The target is a methyltransferase type 11 domain-containing protein from Flavobacteriales.

Target sequence: MNYSLKNKKILHVAPEENLSKYLKNLSTSYISIDLHDKDVMIKMDVTNLEFKDKMFDLILCNHVLEHIQDDIKAMKELYRVLNNNGLAILQVPISYQLEKTFEDFSIVEEKERLMNFGQEDHVRIYGQDYFDRLKSVGFQVHKLYEPSEIGFNASFLRRTGLIENEKLIICFKQ

Starting minibinder: MYSPEQRKFFIGVAILSALDEFEKYILGGPYSDPEIRKKFGVIPKHPDDNKTEEEIKQEFYDLLKKHGIEYQ

Every structure and outcome here reflects how a prediction model sees the interface, not a lab measurement.

## Variant 1: I15K, H67V

Changing the binder with I15K and H67V is predicted to diminish binding. In its first helix, K15 still meets target I150 and F152, but brings a charge to greasy neighbors that probably prefer isoleucine. In its third helix, V67 loses histidine's hydrogen bond to the backbone of target I150. Either change could be responsible, and the starting design remains the parent.

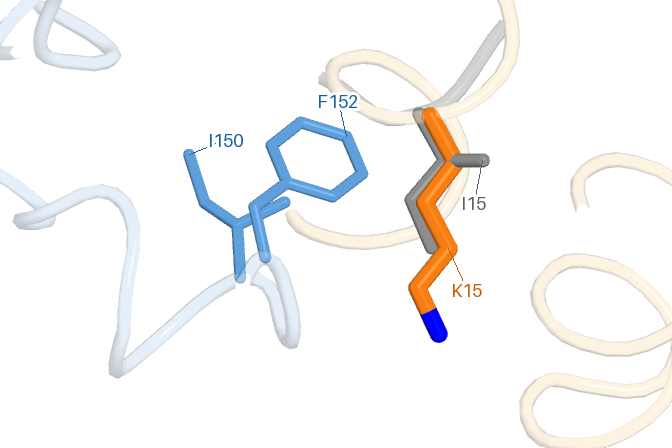
Binder I15K beside target I150 and F152, with the old side chain gray, the new one orange and target residues blue. The close-ups each come from a single predicted structure, whose polar contacts are dashed; the text follows the consensus of the predictions, so the two can differ.

## Variant 2: I43L, K45P

Two loop changes, I43L and K45P, bring a predicted gain. Leucine rests against target R158 as isoleucine did, while proline only grazes target R158 and R159. Proline may stiffen the loop usefully, but these contacts explain little. Both changes carry forward into the new parent.

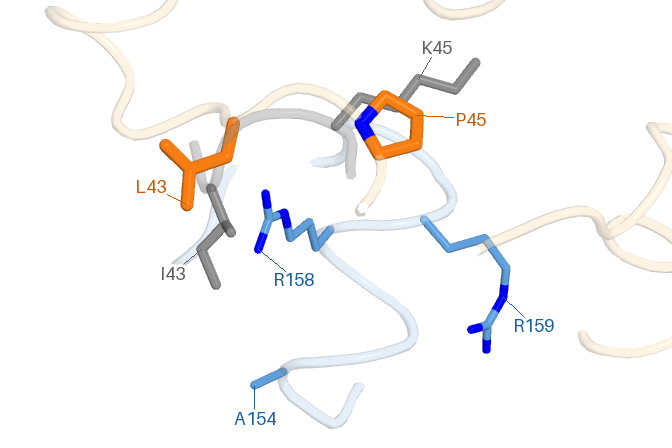
Binder I43L and K45P with target A154, R158 and R159.

## Variant 3: I11E, L43V, F60M, I69V

Combining I11E, L43V, F60M and I69V gives a large predicted loss. Binder E11 puts an acid against target Y145 and I150, where isoleucine offered a nonpolar surface. M60 keeps target F156 but loses the ring's reach to T160 and L162. Both are plausible costs, whereas the valines retain their predecessors' partners.

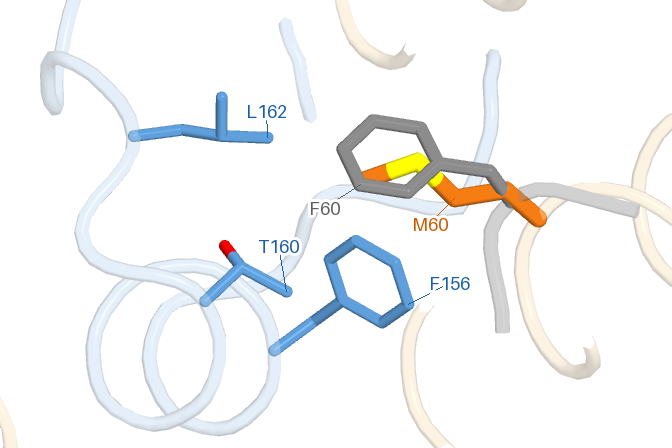
Binder F60M with target F156, T160 and L162.

## Variant 4: A18V, L43I, F60Y, G68D

Together, A18V, L43I, F60Y and G68D are predicted to diminish binding sharply. Binder V18 trades target L162 for T160, and Y60 retains only target F156. Both positions previously touched target L162, so enlarging them may crowd a shared patch. Binder I43 moves from target R158 to G161, and D68 finds no lasting partner.

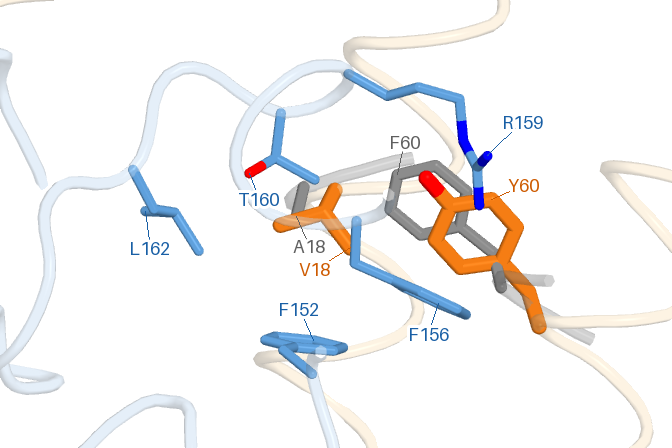
Binder A18V and F60Y with target F152, F156, T160 and L162.

## Variant 5: Y2H, E5L, E21Q, L43Y

The set Y2H, E5L, E21Q and L43Y yields a predicted loss. Binder H2 touches only target L144, and L5 keeps target Y3 but drops N2. Binder Q21 adds a hydrogen bond to target H63. Near the bulkier Y43, binder P44 and D49 lose polar links to target R158 and R159, so a disturbed loop may contribute.

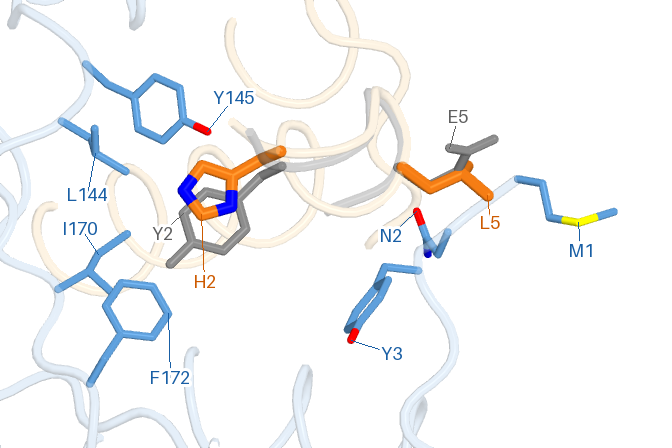
Binder Y2H and E5L with target N2, Y3, L144 and I170.

## Variant 6: F9Y, D20E, D33Y, L43M

With F9Y, D20E, D33Y and L43M, the predicted loss is large. The binder cannot be placed reliably, so only the parent offers clues. There, F9 nestles among target Y3, L5, Y22, L23, L26 and L58, where a hydroxyl could be costly to bury. Binder D20 hydrogen-bonds to the target backbone at N18 and L19, a geometry that longer glutamate might spoil.

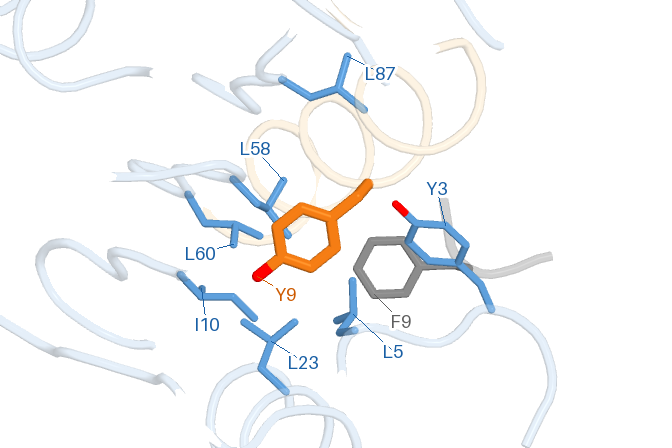
Binder F9Y overlaid on the parent's pose, with target Y3, L5, L23 and L58.

## Variant 7: R7Q, E21A

R7Q and E21A leave predicted binding about the same. Binder Q7 loosens the contact with target Y145, and A21 gives up target H63. Neither original side chain looks essential, though new contacts from the binder's second helix may compensate. The parent stays.

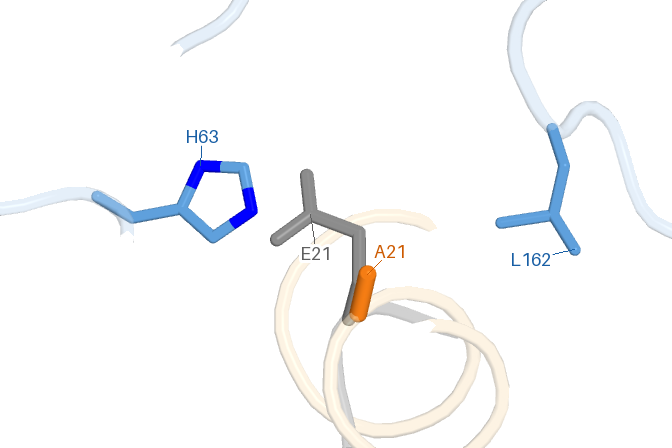
Binder E21A with target H63 and L162.

## Variant 8: G12F, L63H

Pairing G12F with L63H produces a large predicted loss. Binder F12 leans on target Y22, and H63 adds a hydrogen bond to the backbone of target G151. Added contacts need not mean a better fit: the new phenyl ring may displace binder F9, which loses target L23, and histidine may suit target F152 less well than leucine does.

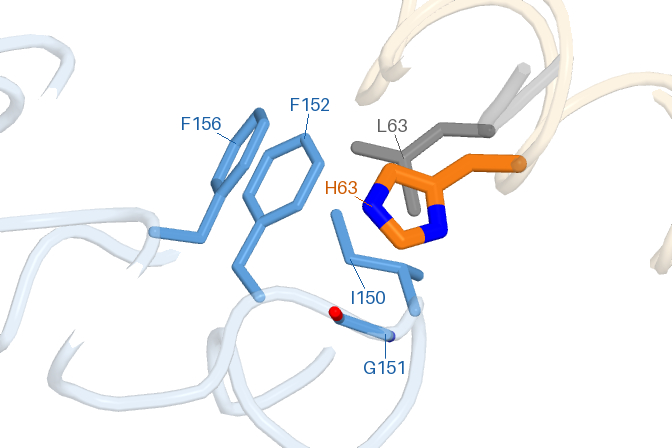
Binder L63H with target I150, G151, F152 and F156.

## Variant 9: S32I, E70D

Predicted binding holds steady with S32I and E70D, and neither is kept. Binder position 32 has no stable partner before or after, while either acid at 70 merely brushes target Y22. These loop side chains seem peripheral.

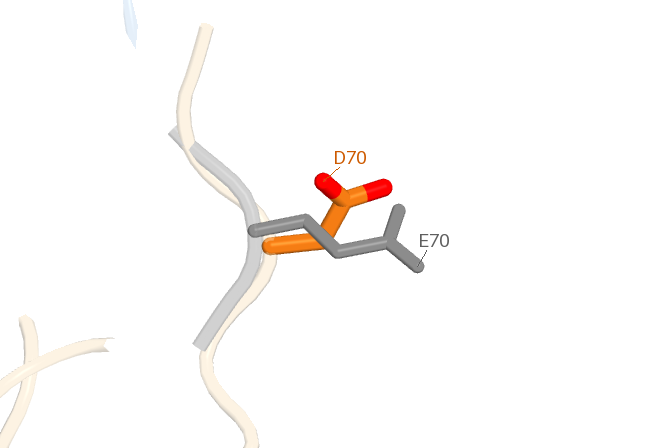
Binder E70D, with no target residue near enough to draw.

## Variant 10: R7H, L16I, A18V, L43Y

R7H, L16I, A18V and L43Y add up to a predicted loss. Binder H7 gains a hydrogen bond to target Y145, I16 adds target N18, and V18 keeps alanine's partners. However, Y43 lets go of target R158. Isoleucine and valine also branch close to the backbone, which may make the first helix less stable.

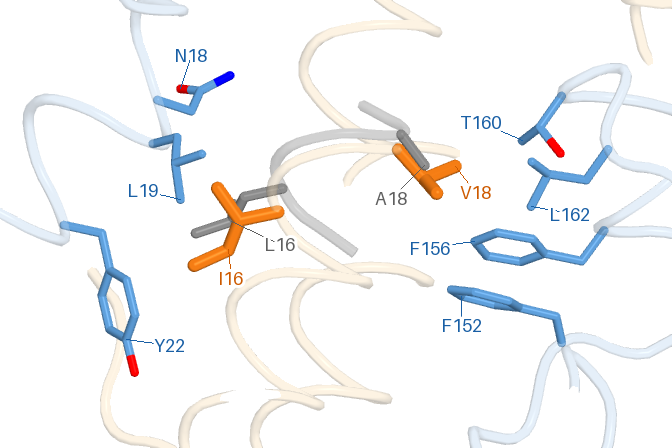
Binder L16I and A18V with target N18, L19, Y22, F152 and L162.

## Variant 11: Y2I, E70Q

Y2I with E70Q makes no appreciable predicted difference, so the parent stands. Binder I2 exchanges tyrosine's contacts, including a hydrogen bond to target H142, for target L144, while Q70 still skims target Y22. That hydrogen bond appears dispensable.

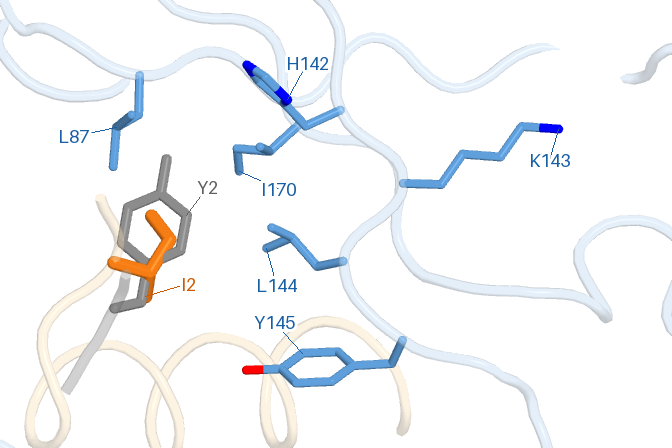
Binder Y2I with target L87, H142, K143, L144 and I170.

## Variant 12: K8R, F10H, A14E, Y61H

The changes K8R, F10H, A14E and Y61H are predicted to diminish binding greatly. The binder shifts, and H10 loses phenylalanine's contacts with target L87 and Y145. Binder E14 places an acid against target I150 and L168. These changes seem likelier causes than binder R8 and H61, which make no persistent contact.

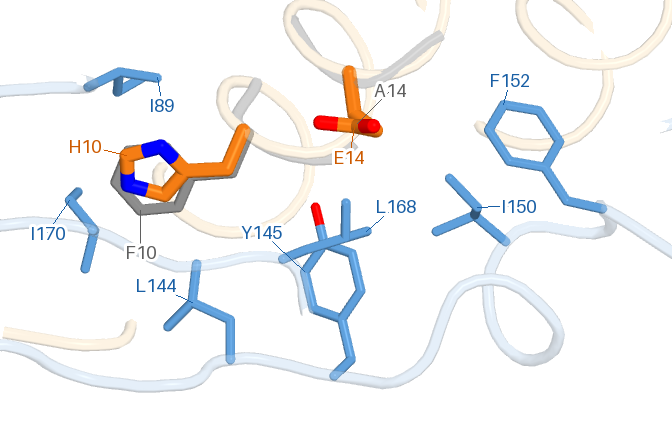
Binder F10H and A14E with target Y145, I150, L168 and I170.

## Variant 13: Y2F, R7K, P45Q, K51L

Introducing Y2F, R7K, P45Q and K51L leads to a predicted loss. The contacts give no clear reason: binder F2 finds nonpolar partners, K7 keeps target Y145, and L51 removes a positive charge beside target R159. Binder Q45 even gains a backbone hydrogen bond to target G161, though losing proline may loosen the loop.

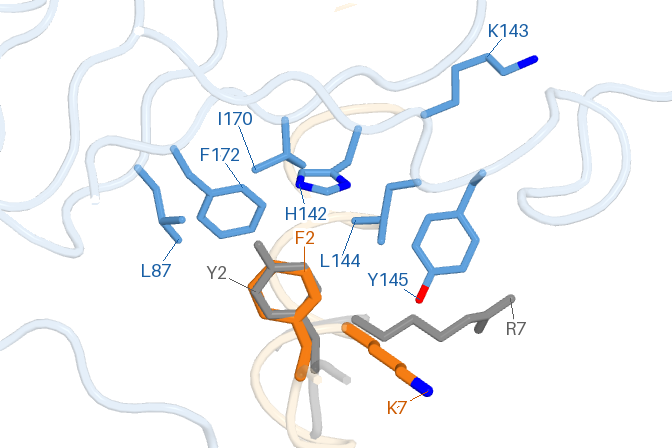
Binder Y2F and R7K with target L87, H142, L144, Y145 and F172.

## Variant 14: I11W, I36H

For I11W and I36H, the result is a large predicted loss. Tryptophan spreads beyond target Y145 and I150 to neighbors including P147 and L168, but the pose shifts and binder A14 and I15 lose target I150. The ring may be too bulky for the original fit. Binder H36 drops target F117 and hydrogen-bonds to the backbone of target G118.

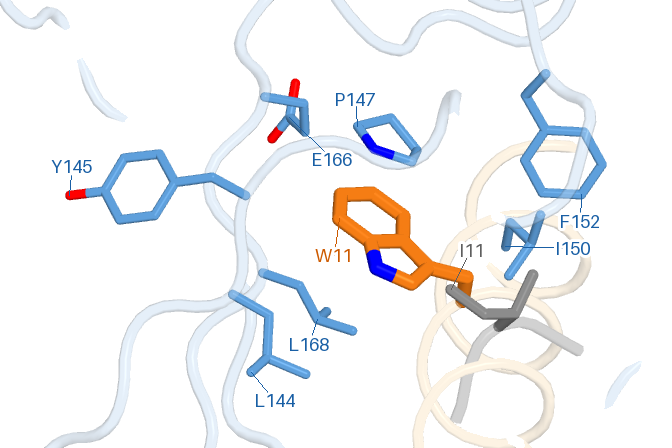
Binder I11W with target Y145, P147, I150 and L168.

## Variant 15: V13A, E21D, E23R, E59V

This variant carries V13A, E21D, E23R and E59V, and is predicted to diminish binding. The smaller A13 loses valine's close fit against target L19 and I89. Binder R23 forfeits a hydrogen bond to target N18, and V59 a salt bridge to target R159. A new hydrogen bond from binder D21 to target H63 apparently cannot compensate.

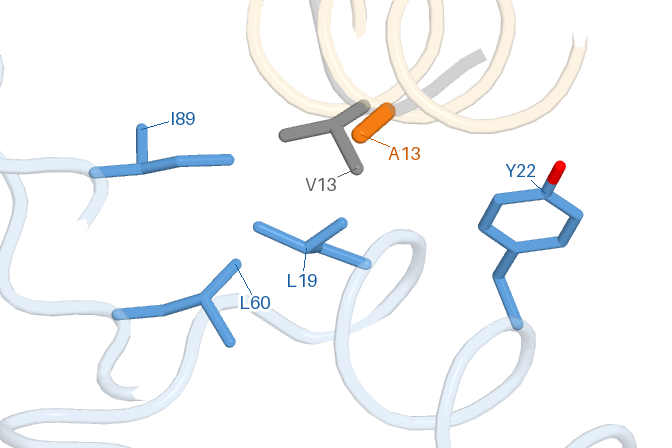
Binder V13A with target L19, Y22, L60 and I89.

## Variant 16: A14D, L19V

A14D and L19V come out as a predicted loss. Binder D14 hydrogen-bonds to target Y145, but holds its charge close to target I150 and L168, where shedding water is probably costly. The shorter V19 also pulls back from target N18.

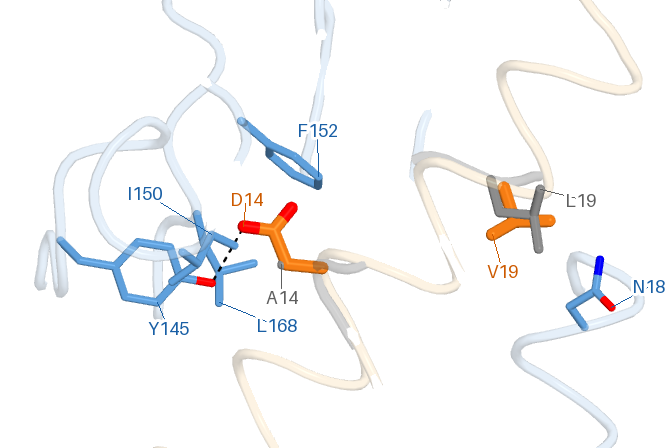
Binder A14D and L19V with target N18, Y145, I150 and L168.

## Variant 17: I36E, Y71E

Two glutamates, I36E and Y71E, are predicted to diminish binding severely. No dependable bound arrangement emerges. In the parent, I36 covers target F117 and G118, while Y71 lies along target K21 and Y22 and hydrogen-bonds to target N18. Glutamate probably replaces those nonpolar surfaces poorly, though the two effects cannot be separated.

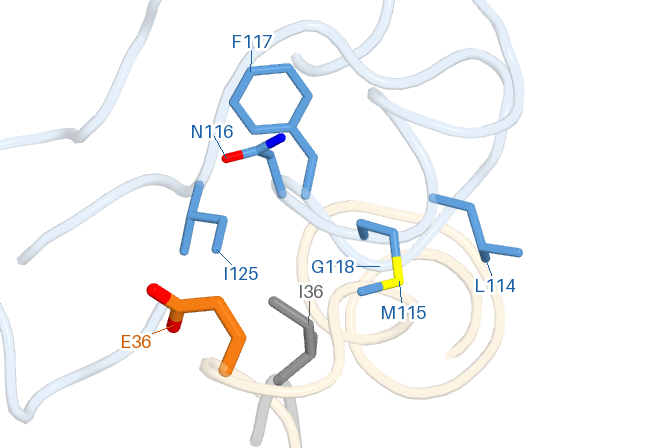
Binder I36E overlaid on the parent's pose, with target L114, M115, F117 and G118.

## Variant 18: A14K, I36Q, K39L, I56T

Together, A14K, I36Q, K39L and I56T are predicted to boost binding. Binder K14 runs along target Y145 and I150 and hydrogen-bonds to the backbone of target E166. Unlike the acids tried here, lysine can cross a nonpolar patch and donate a hydrogen bond at its tip, which may explain the fit.

Binder Q36 swaps nonpolar contacts for hydrogen bonds to the target backbone at L114 and M115. Binder L39 keeps its backbone bond to target S95 and settles against S95 and Q97, while T56 touches target F156 and hydrogen-bonds to target R159. All four changes are kept, and none can claim the credit alone.

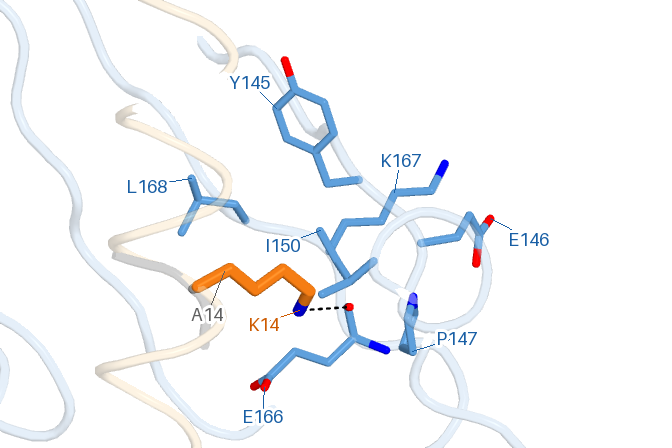
Binder A14K with target Y145, I150, E166 and L168.

## What this target wants

Variant 18 is the best design overall, a large predicted gain over the start. It carries A14K, I36Q, K39L, I43L, K45P and I56T.

Final sequence: MYSPEQRKFFIGVKILSALDEFEKYILGGPYSDPEQRKLFGVLPPHPDDNKTEEETKQEFYDLLKKHGIEYQ

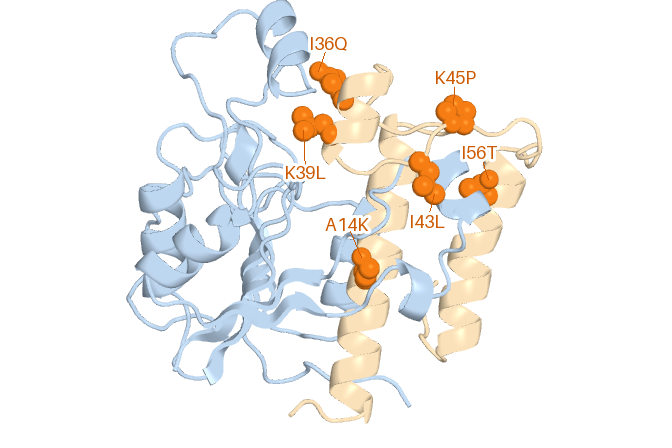
The final complex, with the target pale blue, the binder pale orange and side chains that differ from the start as orange spheres.

The predictions favor a closely fitted nonpolar face on the binder's first helix: phenylalanines at 9 and 10, medium aliphatic side chains at 11, 13 and 15, and a small alanine at 18. Binder F60 and L63 extend that surface over target F156 and F152. Because changes come in groups, each single-position preference is an inference.

Around this core, the favored design has polar groups with specific partners. Binder D20, E23 and Y71 bond to target N18, binder T56 and E59 engage target R159, and binder K14 and Q36 reach the target backbone. Leucines at binder 39 and 43 and proline at 45 accompany the predicted gains, while positions 2, 7, 21, 32 and 70 tolerate some variation.

The predictions argue against acids at binder 11, 14, 36 or 71, lysine at 15, extra bulk at 11, 12 or 18, and replacing the core phenylalanines. They favor keeping the nonpolar core snug and adding hydrogen bonds around its edge.